The target was the ZPR1 zinc finger domain-containing protein from Thermoprotei, possibly a single domain of it. Its site was a largely hydrophobic face of strands, bordered by charged helical residues.

Target sequence: MVLGITRLKYLGEDLIRCLDCGELSFKIVFYIYEAPLVGEVLIEHGYCTLCEFRRSDVSVINYGKPKTIKIKVKSVDDLKIIVIKSSSSSIEIPELGIEINPGIAAPGYITTVEGILERVLDVIPSDCELRKECLDEVNLIKKAMNGLVEFTLIIKDPLGRSAVIYEEGRNNVVIEEYVESQ

The starting design, a 71-residue minibinder: NPRPGSRGNDPNDPLYIARRAARRRGITSPELAEFFAAILLALNPDREEDPEVQEVIEELRRRRDELAAAQ

Predicted structure:
């Protein structure tokens, strides 16, 4: 039992150089959680003991097969679909003009379709209200968060470590895995 | 140093990420509530005694119990 949780297992720790301060002070702790719906989930938590820089990642176990996940979002009920986005994945929402690309410091996380839209709104530039196109985009995203705009959420993960959790019987989620990866 | 100074509202801070995840209405089963609680604790192992972490854990455990009772 780890952290008082029966399904959570400790895998180990490492100490590396911090990306922010450069000192050998960044501790990374690894856990596995046995999730009934998606199998084993790898959880990484890193923090610097000197500058308090933090980075996390959440992923499913995969043997390196690239994966593309497509969700057709047609209603508020689809906004509740749970997403495990690994740090290696990108997200595209063509109807909303959204791209979220991976980066060296980008975290992995668990959220929902709605939560992904909320994160996009959280990073809107401070001068957005002065630009008609930006303001129109914000309003479009807000409509999508209220189920008033249909869109397609596309997760592309070259390491295949992302996943979605939803009730069986949905016909609006397509997952494509490639057998050979180079 | 180009990093933002805020730790509490930084969208990349694991505590911020975990708190937002815990508020999601997609937690529709006791198993999912327990899963989100596990993620929160594992993403913040050095903050186990943090009152904000404990508050979210208590909320997720209440949610788990409510969902279990509805089954």
């Amino acid at each position: 039992m780890v952290l008082g949780i029966t399904r959570l297992k400790y895998l180990g720790e490492d100490l590396i150089r911090c990306l922010d301060c450069g000192e050998l002070s960044f501790k990374i702790v690894f856990y596995i959680y046995e999730a009934p719906l998606v199998g084993e989930v790898l959880i990484e938590h890193g923090y610097c003991t000197l500058c308090e820089f933090r980075r996390s990642d959440v992923s499913v176990i995969n043997y390196g097969k690239p994966k593309t996940i497509k969700i057709k979002v047609k209603s508020v009920d689809d906004l509740k679909i749970i997403v495990i986005k690994s740090s290696s994945s990108s997200i595209e929402i063509p109807e909303l003009g959204i791209e979220i690309n991976p980066g060296i410091a980008a975290p992995g996380y668990i959220t929902t379709v709605e939560g992904i839209l909320e994160r996009v709104l959280d990073v809107i530039p401070s001068d957005c209200e002065l630009r008609k196109e930006c303001l129109d985009e914000v309003n479009l995203i807000k409509k999508a968060m209220n189920g008033l705009v249909e869109f397609t959420l596309i997760i592309k993960d070259p390491l295949g470590r992302s996943a979605v959790i939803y009730e069986e019987g949905r016909n609006n989620v397509v997952i494509e895995e490639y057998v050979e990866s180079q | 140093n180009p990093r933002p100074g805020s730790r509490g509202n930084d969208p990349n801070d694991p505590l911020y990420i975990a708190r937002r995840a815990a508020r999601r209405r997609g937690i529709t089963s006791p198993e999912l509530a327990e899963f989100f609680a596990a993620i929160l604790l594992a993403l913040n192992p050095d903050r186990e005694e943090d009152p904000e972490v404990q508050e979210v854990i208590e909320e997720l455990r209440r949610r788990r119990d409510e969902l279990a009772a509805a089954q």

Nothing was measured, and every structure and outcome here came from computational prediction.

At the start, the binder's second helix laid Leu32, Phe35, Phe36, Ile39, Ala42 and Leu43 across the strands. Its first helix reached the target's Glu114, Glu118 and Asp122 through Arg20 and Arg24. Each design was built on the running best and compared with it.

With asparagine in place of Glu31 and arginine in place of Leu43, the binder was predicted to bind far more loosely. Glu31 had made no lasting contact, but Leu43 had rested against the target's Ile43, Ser56 and Val58, its backbone hydrogen-bonded to the target's His45. The variant could not be placed reliably. A charge in that mostly nonpolar spot was a plausible cause, though neither edit was tried alone.

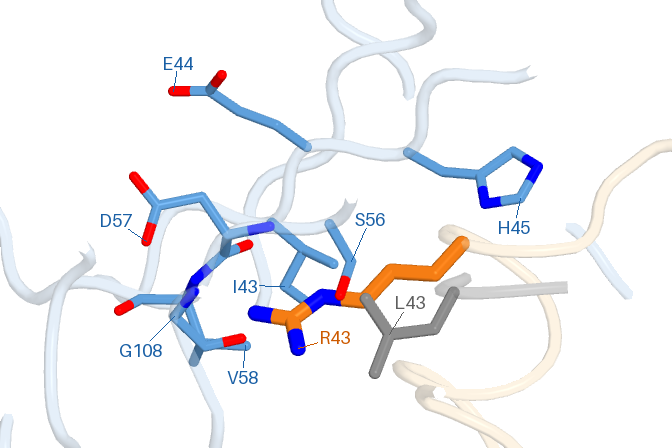
Arginine in place of Leu43, overlaid on the earlier pose near target Ile43, His45, Ser56 and Val58, with the old side chain gray, the new one orange and target residues blue. Only one of the repeated predictions is pictured each time, with dashes for its possible hydrogen bonds; the text goes by what most predictions agree on, which may be fewer bonds.

Predicted binding, given tyrosine in place of Phe36, dropped. Both rings lay against the target's Ile82 and Ile110, while elsewhere binder Pro14 lost touch with target Ser56. The added hydroxyl may have been poorly suited to such greasy neighbors.

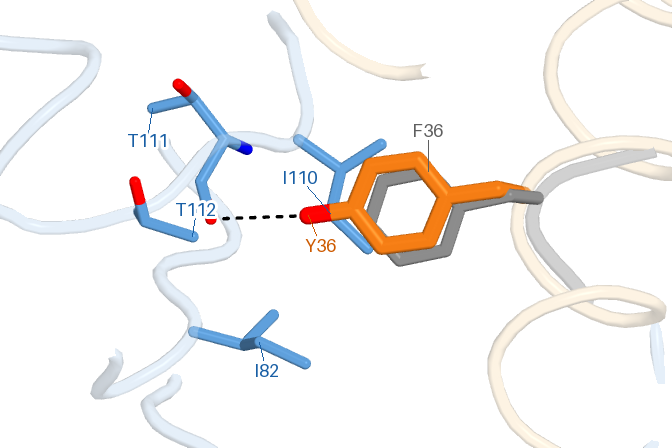
Tyrosine in place of Phe36, with target Ile82, Ile110, Thr111 and Thr112.

Tyrosine in place of Phe36, together with glutamine in place of Asn44: a worse binder, by prediction. Asn44 had only grazed the target's His45, and the new complex was too uncertain for its contacts to be read. The tyrosine had already been unfavorable alone, so the glutamine's part was unclear.

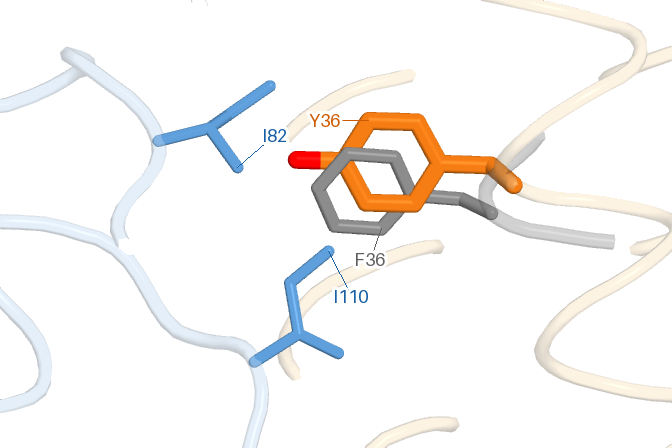
Tyrosine in place of Phe36, with target Ile82 and Ile110.

When tryptophan was introduced in place of Glu34, modelled binding declined sharply. The glutamate had sat at the interface's edge, just brushing the target's Tyr33, and the variant found no dependable pose. The bulky ring may not have fitted there, but no contacts were available to confirm it.

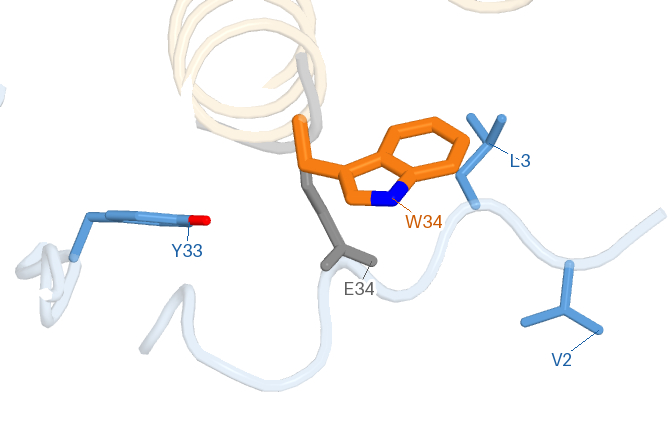
Tryptophan in place of Glu34, with target Val2, Leu3 and Tyr33.

Glycine in place of Asn44 and histidine in place of Pro45 greatly strengthened predicted binding. Gly44 gave up the asparagine's faint contact. Pro45 had leaned on the target's His45, whereas the new histidine hydrogen-bonded to target Tyr31 and lay against target Tyr47. The pose shifted, bringing binder Pro11 against target Tyr109, while binder Asn12 traded its hydrogen bond to target Arg119 for one to the backbone of target Ser56.

Glycine, which tolerates unusual backbone angles, may have let the helix end turn so that histidine's polar ring could reach the tyrosines. The credit belonged to the pair, and both were carried forward.

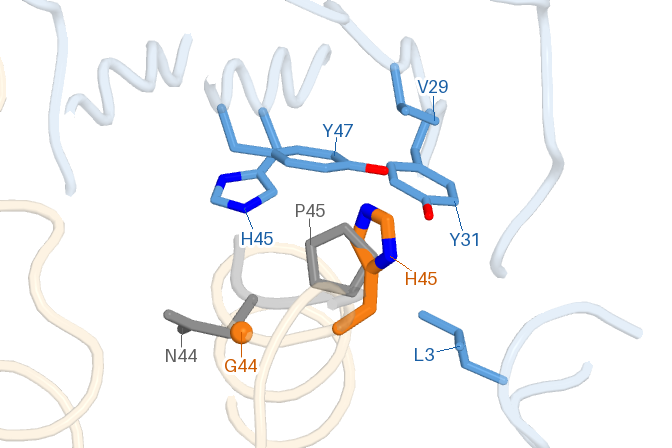
Histidine in place of Pro45 and glycine in place of Asn44, with target Val29, Tyr31, His45 and Tyr47.

With aspartate in place of Glu34, glutamate in place of Leu41 and aspartate in place of Glu49, the binder was expected to bind more tightly. In the running best, Glu34 had touched the target's Ile5, salt-bridged to its Arg7 and hydrogen-bonded to its Tyr33; Asp34 met only its Gly4. Position 41 exchanged contacts with target Leu3 and Ile5 for a glancing one with Leu8, and position 49 stayed clear of the target.

These local losses did not explain the gain. The pose moved again, however, restoring hydrogen bonds from the binder's Pro11 backbone and Asn12 to target Arg119. All three edits were kept.

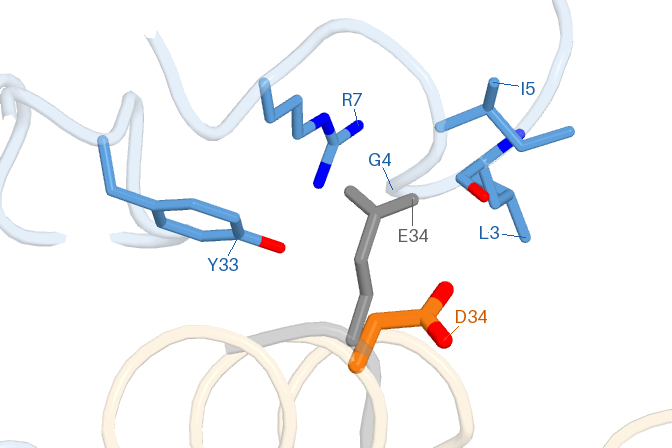
Aspartate in place of Glu34, with target Gly4, Ile5, Arg7 and Tyr33.

Computed binding, given glutamate in place of Gly26, fell. The glycine had skimmed the target's Lys80 and Ile82, and the glutamate only skimmed Lys80, forming no salt bridge. The binder shifted, and Pro11 and Asn12 lost their hydrogen bonds to target Arg119, although the binder's Asn9 backbone gained one. The loop between the helices may have needed glycine's flexibility.

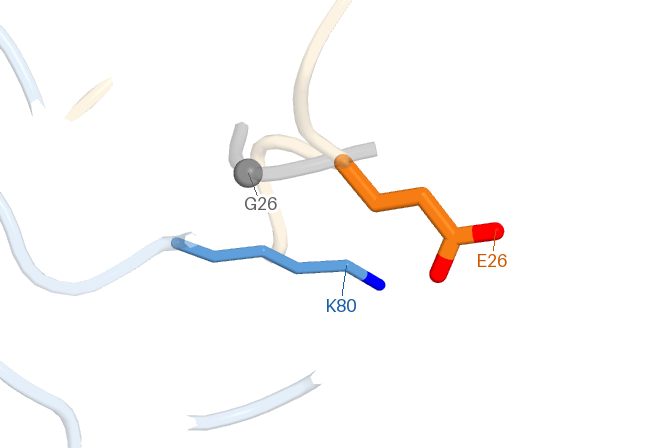
Glutamate in place of Gly26 near target Lys80, with the old binder overlaid on the new pose.

Valine in place of Ala42: essentially no change in predicted binding. Both side chains nestled among the target's Leu8, Tyr31 and Ile43. Binder Asp13 gained a salt bridge to target Arg54, but binder His45 lost its hydrogen bond to target Tyr31, so gains and losses may have cancelled. Alanine stayed.

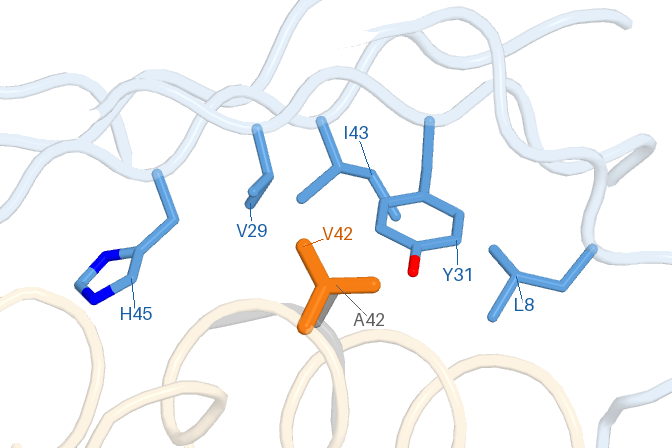
Valine in place of Ala42, with target Leu8, Tyr31 and Ile43.

When valine was put in place of Pro30, predicted binding declined. Neither residue engaged the target consistently, so the contacts offered no explanation. Proline often suits the beginning of a helix, and it may have helped to set up the binder's second one.

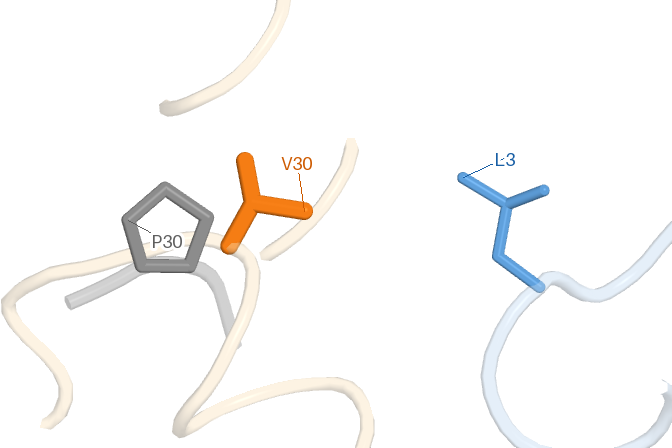
Valine in place of Pro30, with target Leu3.

Methionine in place of Arg7 left modelled binding about as it was. This binder loop position made no lasting contact with either side chain, which fitted its indifference to losing the charge. Arginine was retained.

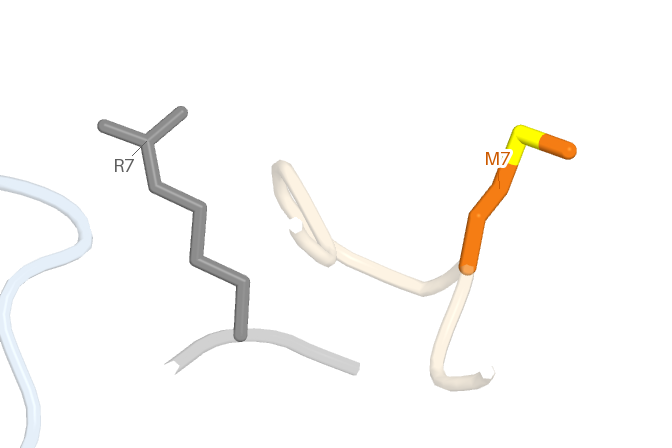
Methionine in place of Arg7, with the old binder overlaid on the new pose and no target residue near enough to draw.

With glutamine in place of Arg25, leucine in place of Ala38 and isoleucine in place of Leu43, the binder was predicted to bind more loosely. Arg25 had touched the target's Lys80 and salt-bridged to its Glu114, while Gln25 lay against its Ile82 and Thr112. Leu38 kept target Tyr33 but lost Leu8. The new isoleucine preserved the backbone hydrogen bond to target His45, yet touched target Ser56 instead of target Ile43. A poorer hydrophobic fit along the second helix was plausible, though no single edit could be blamed.

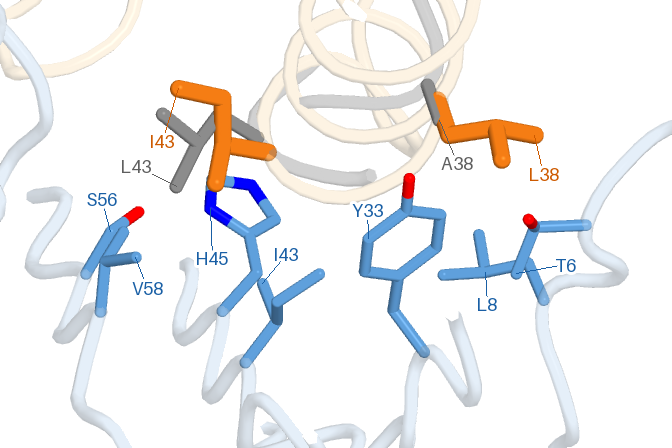
Isoleucine in place of Leu43 and leucine in place of Ala38, with target Leu8, Tyr33, Ile43, His45 and Ser56.

Expected binding, given alanine in place of Arg25, rose. The arginine's contacts with target Lys80 and Glu114 gave way to a methyl group against target Ile82. Binder Gly26 formed a backbone-to-backbone hydrogen bond with target Lys80, and binder Leu32 reached target Leu37. Binder Arg20 took over the salt bridge to Glu114, leaving those to Glu118 and Asp122. Removing a long, positive side chain beside the lysine probably let the loop settle closer. This design became the running best.

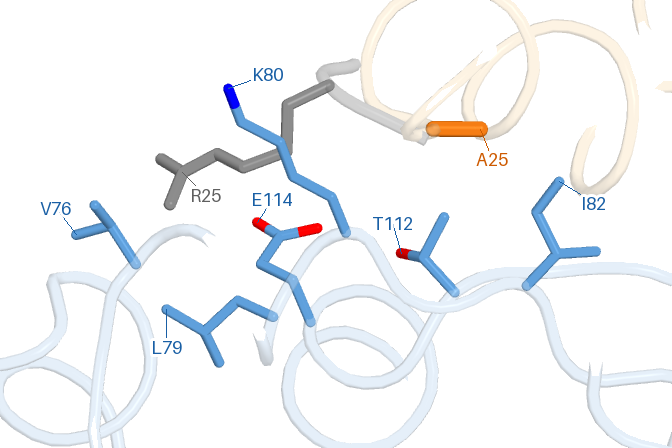
Alanine in place of Arg25, with target Lys80, Ile82, Thr112 and Glu114.

Lysine in place of Arg24: no real change in computed binding. Arg24 had by then only grazed the target's Lys80, Thr112 and Glu114. The lysine formed a salt bridge with Glu114, but binder Arg20 switched from that glutamate to Glu118, so the charges seemed mainly to have changed partners. The edit was not kept.

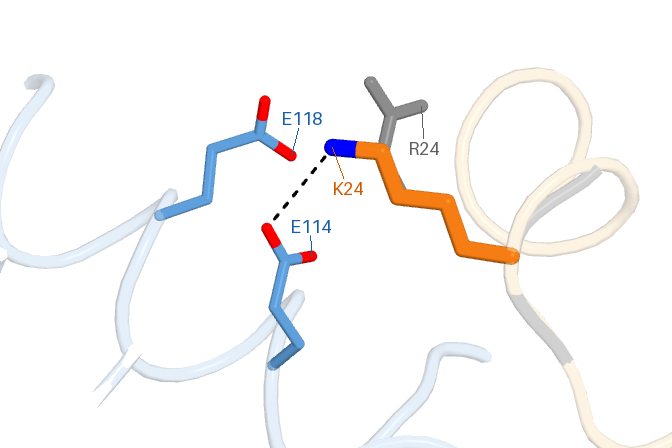
Lysine in place of Arg24, with target Glu114 and Glu118.

When valine in place of Ile17, serine in place of Ala25 and methionine in place of Glu41 were introduced together, predicted binding declined. The shorter valine still met the target's Tyr109 and Thr111 but no longer its Arg119. Ser25 stayed against target Ile82, and position 41 had no stable partner before or after. The hydrogen bond from binder Pro11 to target Arg119 also disappeared, as did binder Leu32's contact with target Leu37. A weaker hold around Arg119 may have mattered, but the edits were not separated.

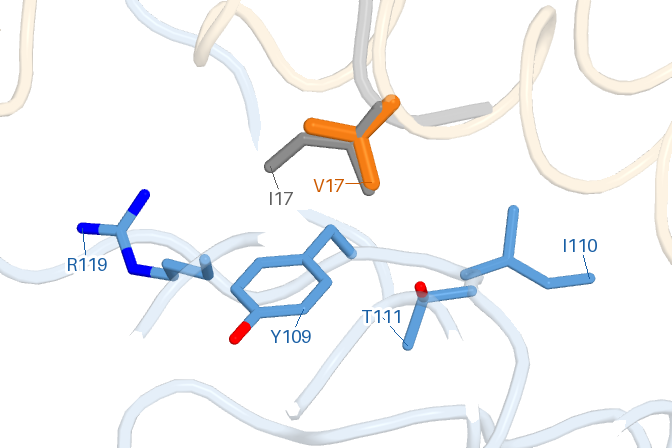
Valine in place of Ile17, with target Tyr109, Thr111 and Arg119.

Alanine in place of Ser6 and aspartate in place of Arg7 left predicted binding much the same. Position 6 brushed the target's Glu52 either way, and position 7 stayed unengaged even with its charge reversed. Neither edit was adopted.

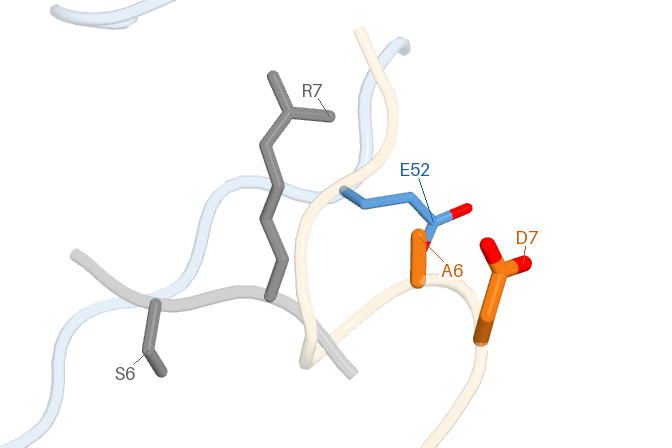
Alanine in place of Ser6 and aspartate in place of Arg7 near target Glu52, with the old binder overlaid on the new pose.

The best design overall carried Ala25, Asp34, Glu41, Gly44, His45 and Asp49. It was predicted to bind far better than the start, with a confidently modelled interface.

Final sequence: NPRPGSRGNDPNDPLYIARRAARRAGITSPELADFFAAILEALGHDREDDPEVQEVIEELRRRRDELAAAQ

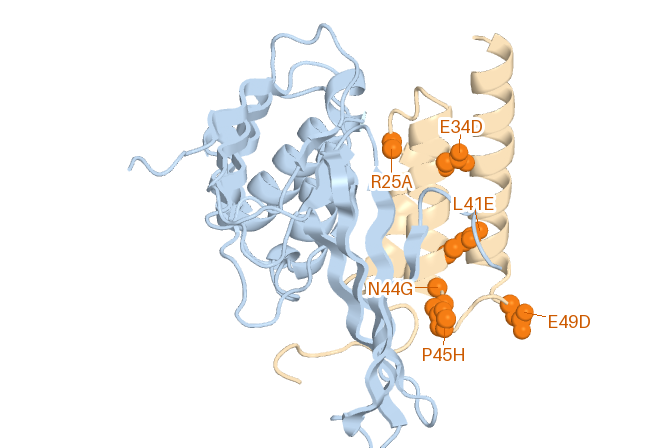
The whole final complex, with the target pale blue, the binder pale orange and side chains that differ from the start as orange spheres.

The predictions favored a hydrophobic second helix over the target's strands. The binder's Leu32, Phe35 and Phe36 covered the patch around target Ile82, Ile84, Ile110 and Ile165, while its Ile39, Ala42 and Leu43 surrounded target Ile43. Alanine or valine served at 42. Beyond the helix, binder Gly44 with His45 was favored beside target Tyr31 and Tyr47, and binder Asp46 paired with target Arg54.

On the other side, the models favored small Ala25 and Gly26 near target Lys80 and Ile82. They retained binder Arg20 against the acidic helix, and binder Pro11, Asn12 and Ile17 around target Arg119. Binder position 24 accepted arginine or lysine, and position 7 tolerated varied chemistry. The predictions argued against tyrosine at 36, tryptophan at 34, glutamate at 26 and valine at 30, and less certainly, since they came only with other edits, against arginine or isoleucine at 43, leucine at 38 and valine at 17.